Target, a bacterial urease: MLALRSSCEHCNVPLSPESGEAMICSFECTFCITCVTELLKEVCPNCGGGFEKRPVRPKELLIKYPASTTVVHKPVAIVAHHKTIKA

Starting antibody Fv: VH: EVQLVQSGAEVKKPGASVKVSCKASGYTFTYFIMHWVRQAPGQGLEWIGGIYPYGDSTYYRRKFQGRVTMTADTSTSTVYMELSSLRSEDTAVYYCARLLSPYYPEEDRGDYWGQGTLVTVSS VL: DVQVTQSPSSLSASVGDRVTITCRSSQSVTSISSYNRLSWYLHKPGKAPQLLIYDASTRASGVPDRFSGSGSGTDFTLTISSLQPEDFATYYCLQDYVLPDTFGQGTKVEIK

The predicted pose of the binder on its target:
């Protein structure tokens, strides 16, 4: 079950469960679309894999199955990350 | 209407610092990276760095590392670029810019530049 | 750092001429989603740079159709099909795929 993390791992912008701005990798590392496209260049800094848009959980199901309250804020060293995208 | 309005021209001596402001309006300030670009007389355009105002992430060209500091004030939607230890070769017009990305939805696919700020470094 | 080289550095042309400017990057600037992070700018003294082309080939809003761009990966071309008096300027390509963002050295288009 997707955790639905509450914020971008890089910039810490809020990413509510209904947000269309959340992107996830295959290990559920969560970033906002701006960080993914403009900073990470579609490569996950943690696993090296790609990103997909996080699906929205219907509101009624959030009562039974709430989103994660855990904040993950691990800003990426973007210059170092860029050195790895071409290798 | 998106507007980027920069502070006025500056005259500085070598070794001093300058702080140029760029006030943004007409869009959500924290959603977009602000870039700084300069052009010295007789030279081409040179990217200096950028700042993502949400969380204050900054990215500088290596030659400016240690001399440049970019900050953002979200309450006034203003970005600042401070350049220290000025030399005569830092004489240039300095621009702030919100650059276009093909990833943006069409309503956000604008390319916006400030009017430029002349910084003159002379003894 | 990515090196970005424009050719030629300058050219002389007459109104109505076809002009071609090339831009070569030292590494690919095409994203996984096939976006070409290469843009073309027009710059005149005393004015801010003006975006002409983004994503290698897409005209920015309000840019006349005599401007066209092509290319992917490392090799890119700006073409002006019929040069107008207002087109005498310096042209720059910009890559913004990997930091640091990099302008080419510029191409000055002068009146013959």
């Amino acid at each position: 079950m997707l955790a639905l993390r509450s914020s971008c791992e890089h910039c810490n912008v809020p990413l509510s469960p209904e947000s269309g701005e959340a992107m996830i990798c295959s290990f559920e590392c969560t970033f906002c679309i701006t960080c993914v496209t403009e900073l990470l260049k579609e490569v996950c800094p943690n696993c090296g894999g790609g990103f997909e848009k996080r699906p929205v959980r219907p509101k009624e199901l959030l009562i039974k199955y709430p989103a994660s309250t855990t904040v993950v804020h691990k800003p990426v060293a973007i210059v170092a990350h860029h050195k790895t995208i071409k290798a | 209407e998106v507007q980027l309005v920069q502070s006025g021209a500056e005259v500085k001596k070598p070794g001093a610092s300058v702080k140029v402001s760029c006030k943004a309006s007409g869009y959500t300030f924290t959603y977009f990276i602000m870039h700084w670009v300069r052009q010295a007389p007789g030279q081409g355009l040179e990217w200096i760095g950028g700042i993502y105002p949400y969380g204050d992430s900054t990215y500088y060209r290596r030659k400016f590392q240690g001399r440049v500091t970019m900050t953002a004030d979200t309450s006034t939607s203003t970005v600042y670029m401070e350049l220290s230890s000025l030399r005569s070769e830092d004489t240039a017009v300095y621009y702030c810019a919100r650059l276009l990305s093909p990833y943006y939805p069409e309503e956000d696919r604008g390319d916006y530049w400030g009017q430029g700020t002349l910084v003159t470094v002379s003894s | 750092d990515v090196q970005v080289t424009q050719s030629p550095s300058s050219l002389s042309a007459s109104v109505g001429d076809r002009v071609t400017i090339t831009c070569r990057s030292s590494q690919s600037v095409t994203s996984i989603s096939s976006y070409n992070r290469l843009s073309w700018y027009l710059h005149k003294p005393g004015k801010a740079p003006q975006l002409l082309i983004y994503d290698a080939s897409t005209r920015a809003s309000g840019v006349p159709d005599r401007f066209s761009g092509s290319g992917s990966g490392t090799d890119f071309t700006l073409t002006i099909s019929s040069l107008q008096p207002e087109d005498f300027a310096t042209y720059y390509c910009l890559q913004d795929y990997v930091l640091p963002d990099t302008f080419g050295q510029g191409t000055k288009v002068e009146i013959k």

The antibody meets a helical stretch of the target carrying Thr34, Glu38 and Leu39, the following loop with Lys41 and Glu42, another loop from His10 to Pro14, and helical Ile78 and His82. The prefixes H: and L: mark the antibody's heavy and light chains; unprefixed residues are the target's. Numbering is sequential along each chain. All structures and binding effects here come from computation rather than experiment.

## Design 1: H:Y54F

H:Tyr54 rests against Cys11, Asn12, Val13 and Pro14. Would you expect H:Y54F to loosen the antibody's hold?

Prediction: No, the hold is about the same. Phenylalanine covers the same residues, suggesting that the hydroxyl is dispensable. The starting antibody remains the running best.

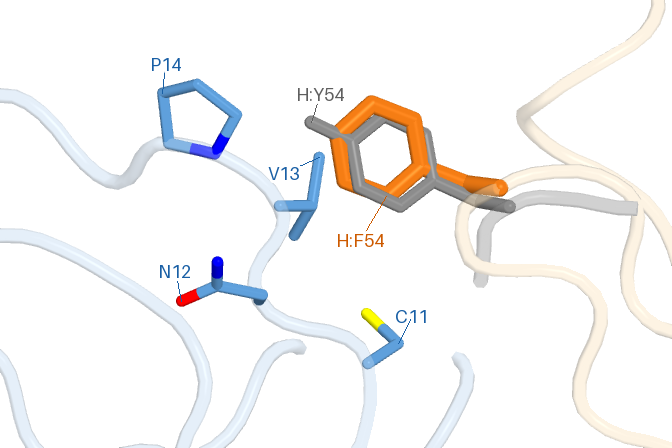
H:Y54F beside Cys11 through Pro14, with the old side chain gray, the new one orange and target residues blue. Only one of the repeated predictions is pictured each time, with dashes for its possible hydrogen bonds; only those that persist from model to model count as bonds in the text.

## Design 2: L:R37E

L:Arg37 forms a salt bridge with Glu38 and lies near the like-charged Lys41. After L:R37E, does the antibody bind more or less avidly?

Prediction: Far less avidly, it seems. No reliable pose emerges, but replacing the bridge with repulsion from Glu38 is a likely cause.

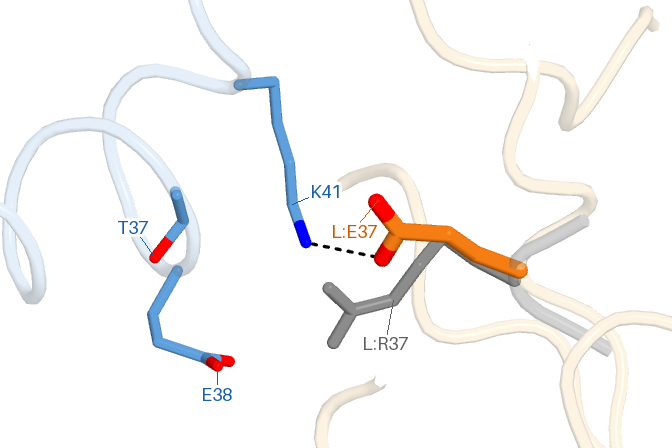
L:R37E with Thr37, Glu38 and Lys41.

## Design 3: H:Y54L + L:D96L

H:Tyr54 covers the Cys11 loop, and L:Asp96 makes a backbone hydrogen bond with Lys41. If we swap in H:Y54L + L:D96L, does the antibody hold on any differently?

Prediction: Yes, it loses much of its hold. Its placement becomes uncertain. Losing the flat ring or the aspartate could be responsible; their effects cannot be separated.

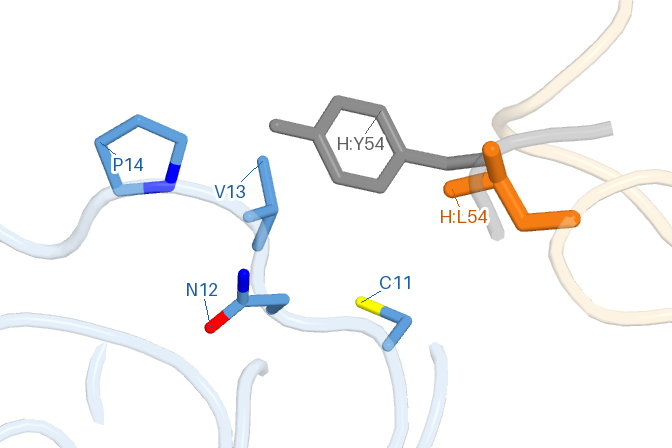
H:Y54L with Cys11 through Pro14.

## Design 4: H:Y31R

H:Tyr31, in CDR-H1, only grazes Thr34. Compared with the running best, does H:Y31R improve binding?

Prediction: Yes, binding improves. Arginine forms a salt bridge with Glu21 and a backbone hydrogen bond with Thr34. Its reach and positive charge probably explain the gain. This becomes the running best.

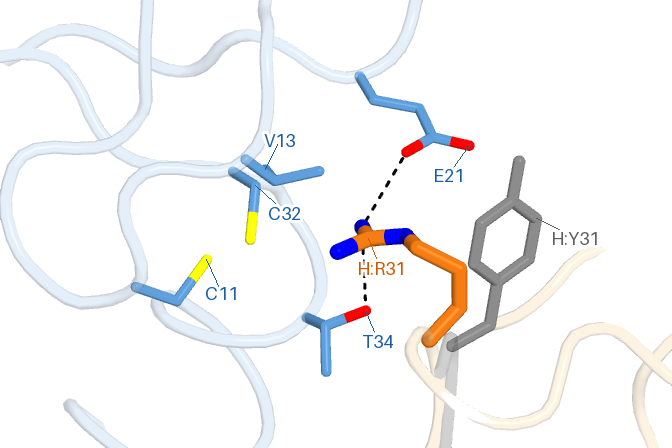
H:Y31R with Glu21, Cys32 and Thr34.

## Design 5: H:R31D

H:Arg31 now engages Glu21 and Thr34. Is H:R31D better, worse or the same as the running best for binding?

Prediction: Far worse. Aspartate finds no lasting contact, and the antibody sits differently. A negative charge is probably unwelcome near Glu21.

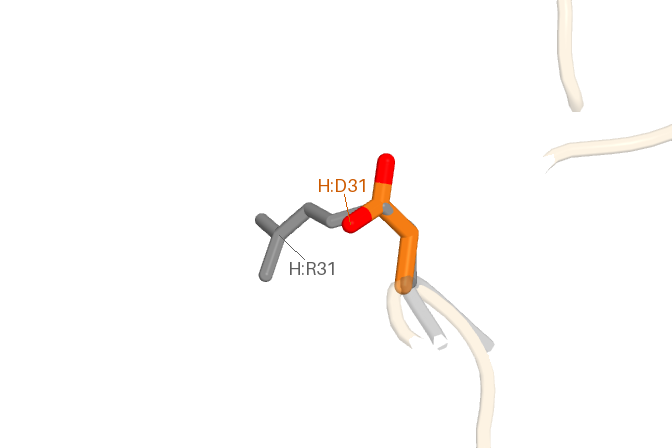
H:R31D, with the previous antibody superimposed on the new pose.

## Design 6: L:D96Y + L:V98E

In CDR-L3, L:Asp96 has its backbone hydrogen bond with Lys41, while L:Val98 brushes His82. Claim: L:D96Y + L:V98E and the running best bind about equally. True or false?

Prediction: False; the variant binds far worse. There is no trustworthy pose to interpret. Bulk at L:96, charge at L:98, or both might disrupt this loop's fit.

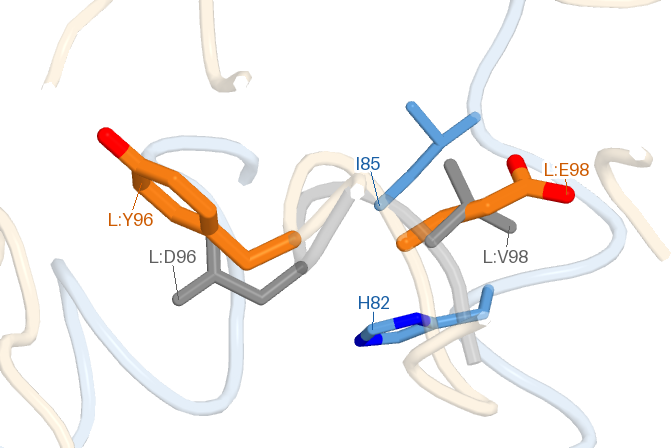
L:D96Y + L:V98E overlaid on the earlier pose, with His82 and Ile85.

## Design 7: H:R31S

H:Arg31 pairs with Glu21 and bonds to Thr34. Would you expect H:R31S to loosen the hold?

Prediction: Yes, it loosens. Serine merely skims Thr34. The penalty is smaller than with aspartate, consistent with losing an attraction without adding a repulsion.

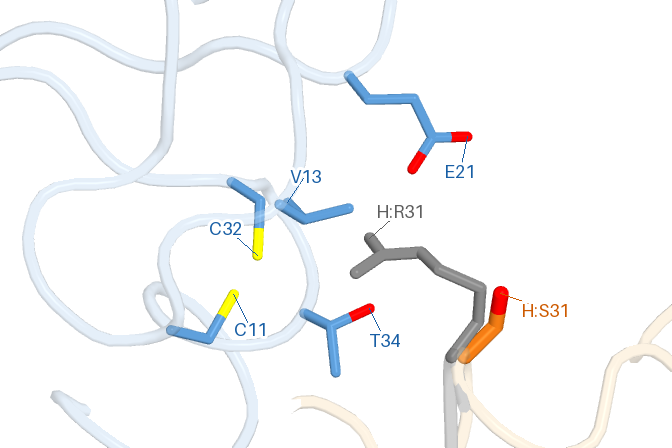
H:R31S with Glu21, Cys32 and Thr34.

## Design 8: H:Y52L

H:Tyr52, in CDR-H2, lies against Cys11, Thr34 and Cys35. After H:Y52L, does the antibody bind more or less avidly?

Prediction: More avidly, it seems. Leucine touches only Cys11, while H:Ser57 gains packing against His10. The smaller hydrophobic side chain may let the loop settle closer. H:Y52L joins H:Y31R in the running best.

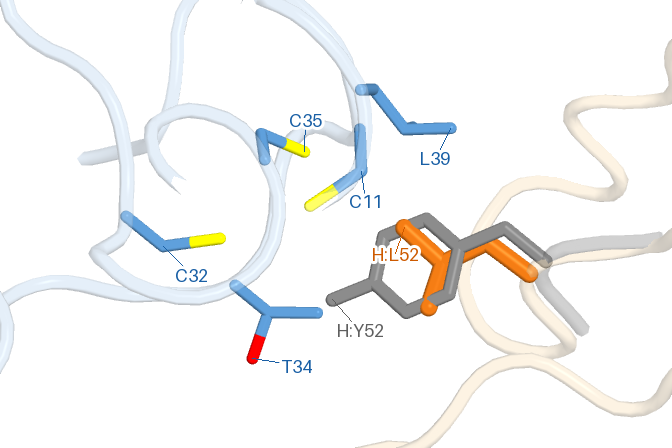
H:Y52L with Cys11, Thr34 and Cys35.

## Design 9: H:S101I

H:Ser101, in CDR-H3, hydrogen-bonds to Glu38. If we swap in H:S101I, does the antibody hold on any differently?

Prediction: Yes, it loses hold. Isoleucine presses against Glu38 without a hydroxyl to offer, probably a poor exchange beside a carboxylate. H:Ser57 also lets go of His10, and H:Tyr104 of Glu38. New contacts apparently fail to compensate: H:Tyr59 bonds to His10, and H:Tyr103 and H:Tyr104 meet the target's Ile33.

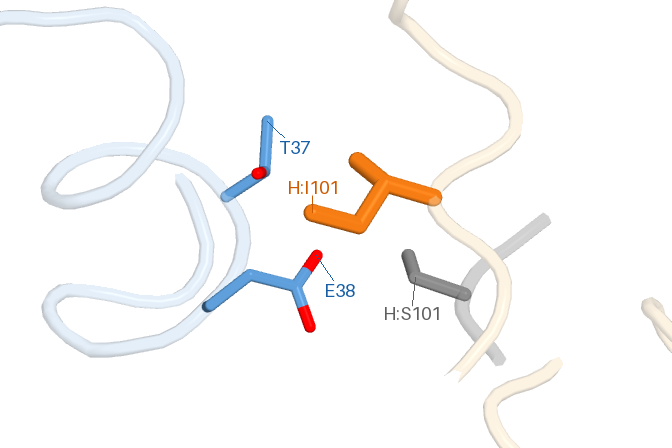
H:S101I with Thr37 and Glu38.

## Design 10: H:Y59I

H:Tyr59 leans on Leu39. Compared with the running best, does H:Y59I improve binding?

Prediction: No, binding is on a par. Isoleucine meets Ile78 instead, seemingly an even trade of hydrophobic contacts. The running best keeps tyrosine.

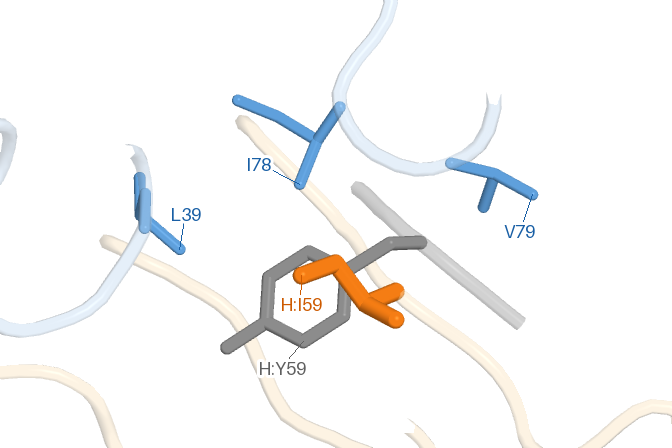
H:Y59I with Leu39, Ile78 and Val79.

## Design 11: L:L99P

L:Leu99 nestles against Ile78 and His82, with a backbone hydrogen bond to the latter. Is L:L99P better, worse or the same for binding?

Prediction: About the same. Proline touches Lys41 and His82 and makes a backbone hydrogen bond with Lys86. Among other shifts, H:Tyr104 leaves Glu38 and bonds to Thr34. Gains and losses appear to cancel, and leucine stays.

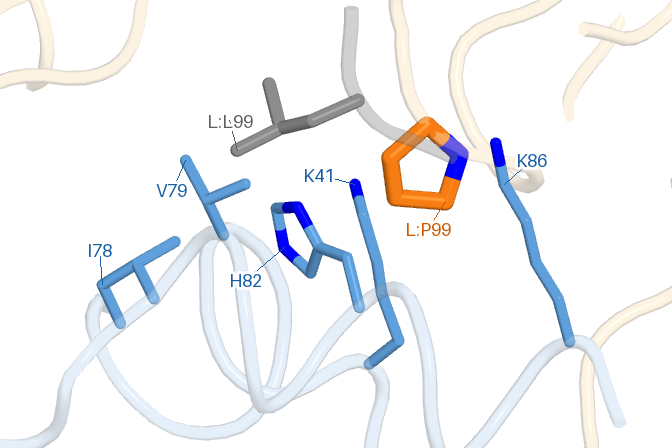
L:L99P with Lys41, Ile78, His82 and Lys86.

## Design 12: H:Y103T

H:Tyr103 lies against Thr37 and Glu42 and hydrogen-bonds to Glu42. Claim: H:Y103T and the running best bind about equally. True or false?

Prediction: True, about equally. Threonine stays against Thr37 and hydrogen-bonds to it and to Glu38. This may offset the lost Glu42 contacts, including that of L:Ile32. The change is not carried forward.

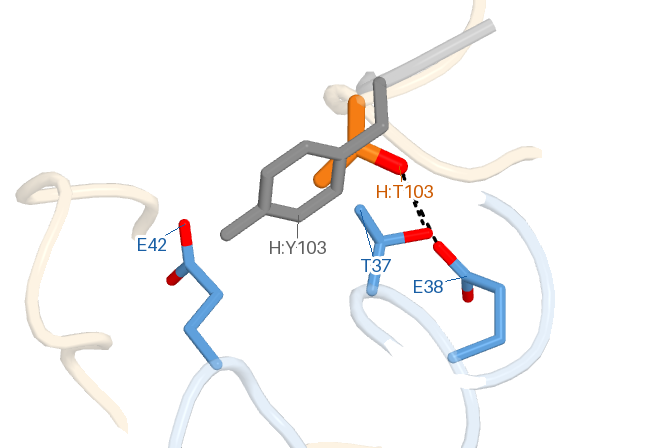
H:Y103T with Thr37, Glu38 and Glu42.

## Design 13: H:D56G + L:V98I

H:Asp56 has no persistent target contact, and L:Val98 scarcely reaches His82. Would you expect H:D56G + L:V98I to loosen the hold?

Prediction: No, it tightens it. The longer L:Ile98 packs against Ile85, while H:Gly56 still lacks a steady partner. Added hydrophobic contact could help, as could a more flexible, less acidic CDR-H2, but neither change is tested alone. Both enter the running best.

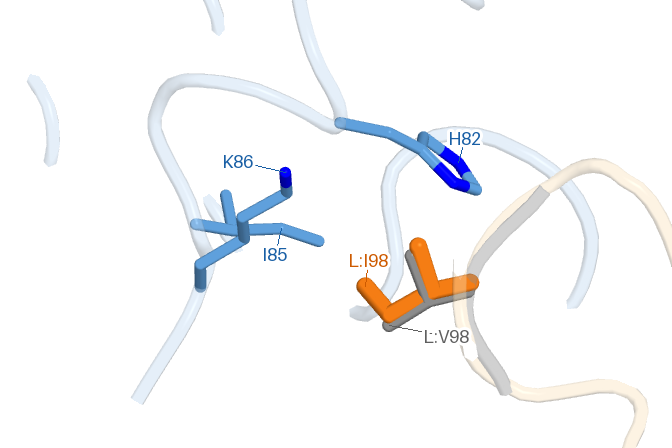
L:V98I with His82, Ile85 and Lys86.

## Design 14: H:L52G

H:Leu52 sits against Cys11. After H:L52G, does the antibody bind more or less avidly?

Prediction: Less avidly, it seems. Glycine loses that contact. Taken with tyrosine's result, this suggests a space best filled by a medium-sized side chain.

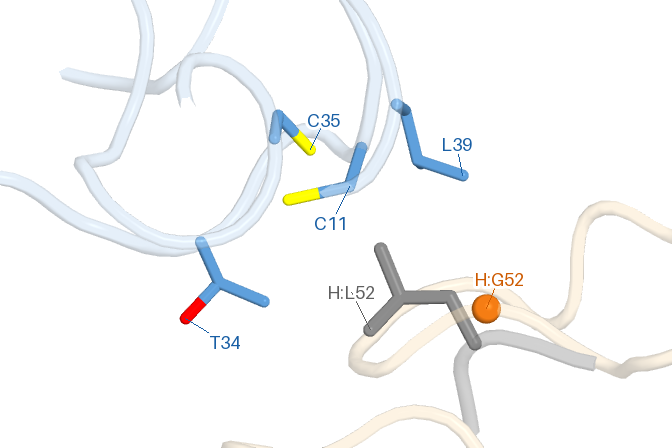
H:L52G with Cys11, Thr34, Cys35 and Leu39.

## Design 15: H:G55T + L:I32T

H:Gly55 lightly touches Cys11, and L:Ile32 rests on Glu42. If we swap in H:G55T + L:I32T, does the antibody hold on any differently?

Prediction: Yes, its hold is far weaker. H:Thr55 packs against Cys11, but H:Leu52 loses that contact, and the hydrogen bonds from H:Arg31 to Thr34 and H:Ser57 to His10 disappear. L:Thr32 only grazes Glu42, although L:Ser31 gains a bond to it. Crowding in CDR-H2 and thinner light-chain packing are both plausible causes.

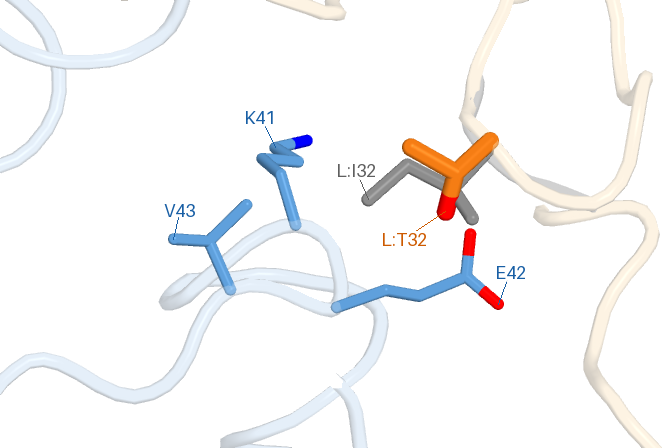
L:I32T with Lys41, Glu42 and Val43.

## Design 16: H:Y104R + L:R37Q

H:Tyr104 lies against Glu38, the salt-bridge partner of L:Arg37. Compared with the running best, does H:Y104R + L:R37Q improve binding?

Prediction: No, binding declines. H:Arg104 just brushes Thr34 and Glu38, and L:Gln37 hardly reaches Lys41. The new arginine apparently cannot replace the lost bridge and packing, though each change's share is unknown.

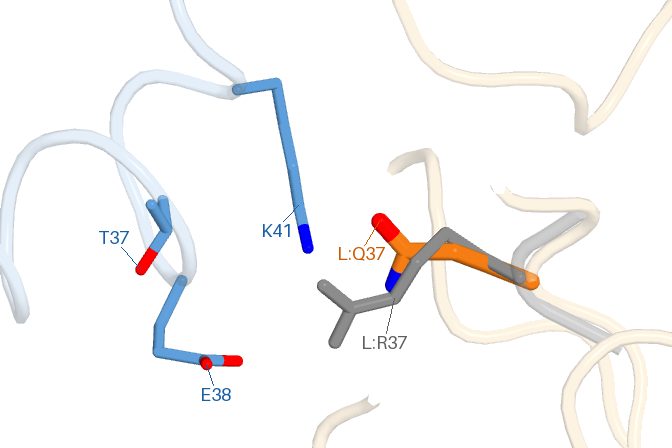
L:R37Q with Thr37, Glu38 and Lys41.

## What the target wants

The best design overall carries H:Y31R + H:Y52L + H:D56G + L:V98I and is predicted to bind far better than the starting antibody.

Its sequence: VH: EVQLVQSGAEVKKPGASVKVSCKASGYTFTRFIMHWVRQAPGQGLEWIGGILPYGGSTYYRRKFQGRVTMTADTSTSTVYMELSSLRSEDTAVYYCARLLSPYYPEEDRGDYWGQGTLVTVSS VL: DVQVTQSPSSLSASVGDRVTITCRSSQSVTSISSYNRLSWYLHKPGKAPQLLIYDASTRASGVPDRFSGSGSGTDFTLTISSLQPEDFATYYCLQDYILPDTFGQGTKVEIK

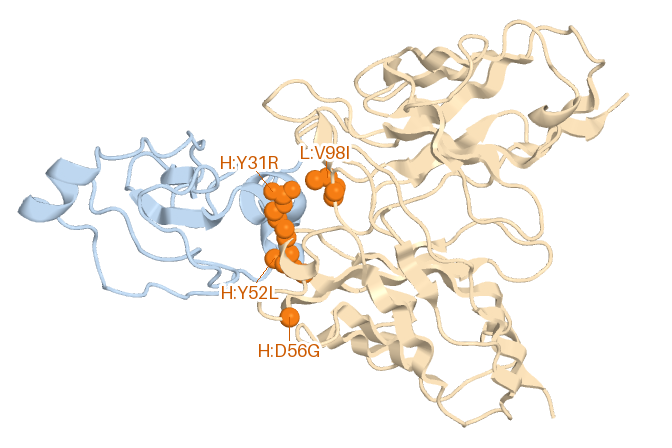
The final complex, with the target pale blue, the antibody pale orange and changed side chains as orange spheres.

The predictions favor positive or hydrogen-bonding partners for the target's glutamates: H:Arg31 for Glu21, and L:Arg37 and H:Ser101 for Glu38. In the modelled complex, H:Tyr103 and L:Ser33 likewise bond to Glu42.

Around these, they favor well-sized nonpolar side chains: leucine at H:52 against Cys11, probably an aromatic ring at H:54, and isoleucine at L:98 against Ile85, supported only together with glycine at H:56. There is latitude for isoleucine at H:59, threonine at H:103 and proline at L:99.

They argue most clearly against acidic residues at H:31 or L:37, and also against serine at H:31, glycine at H:52 and isoleucine at H:101. Replacing L:Asp96, H:Gly55, L:Ile32 or H:Tyr104 deserves caution, although that evidence comes only from paired changes.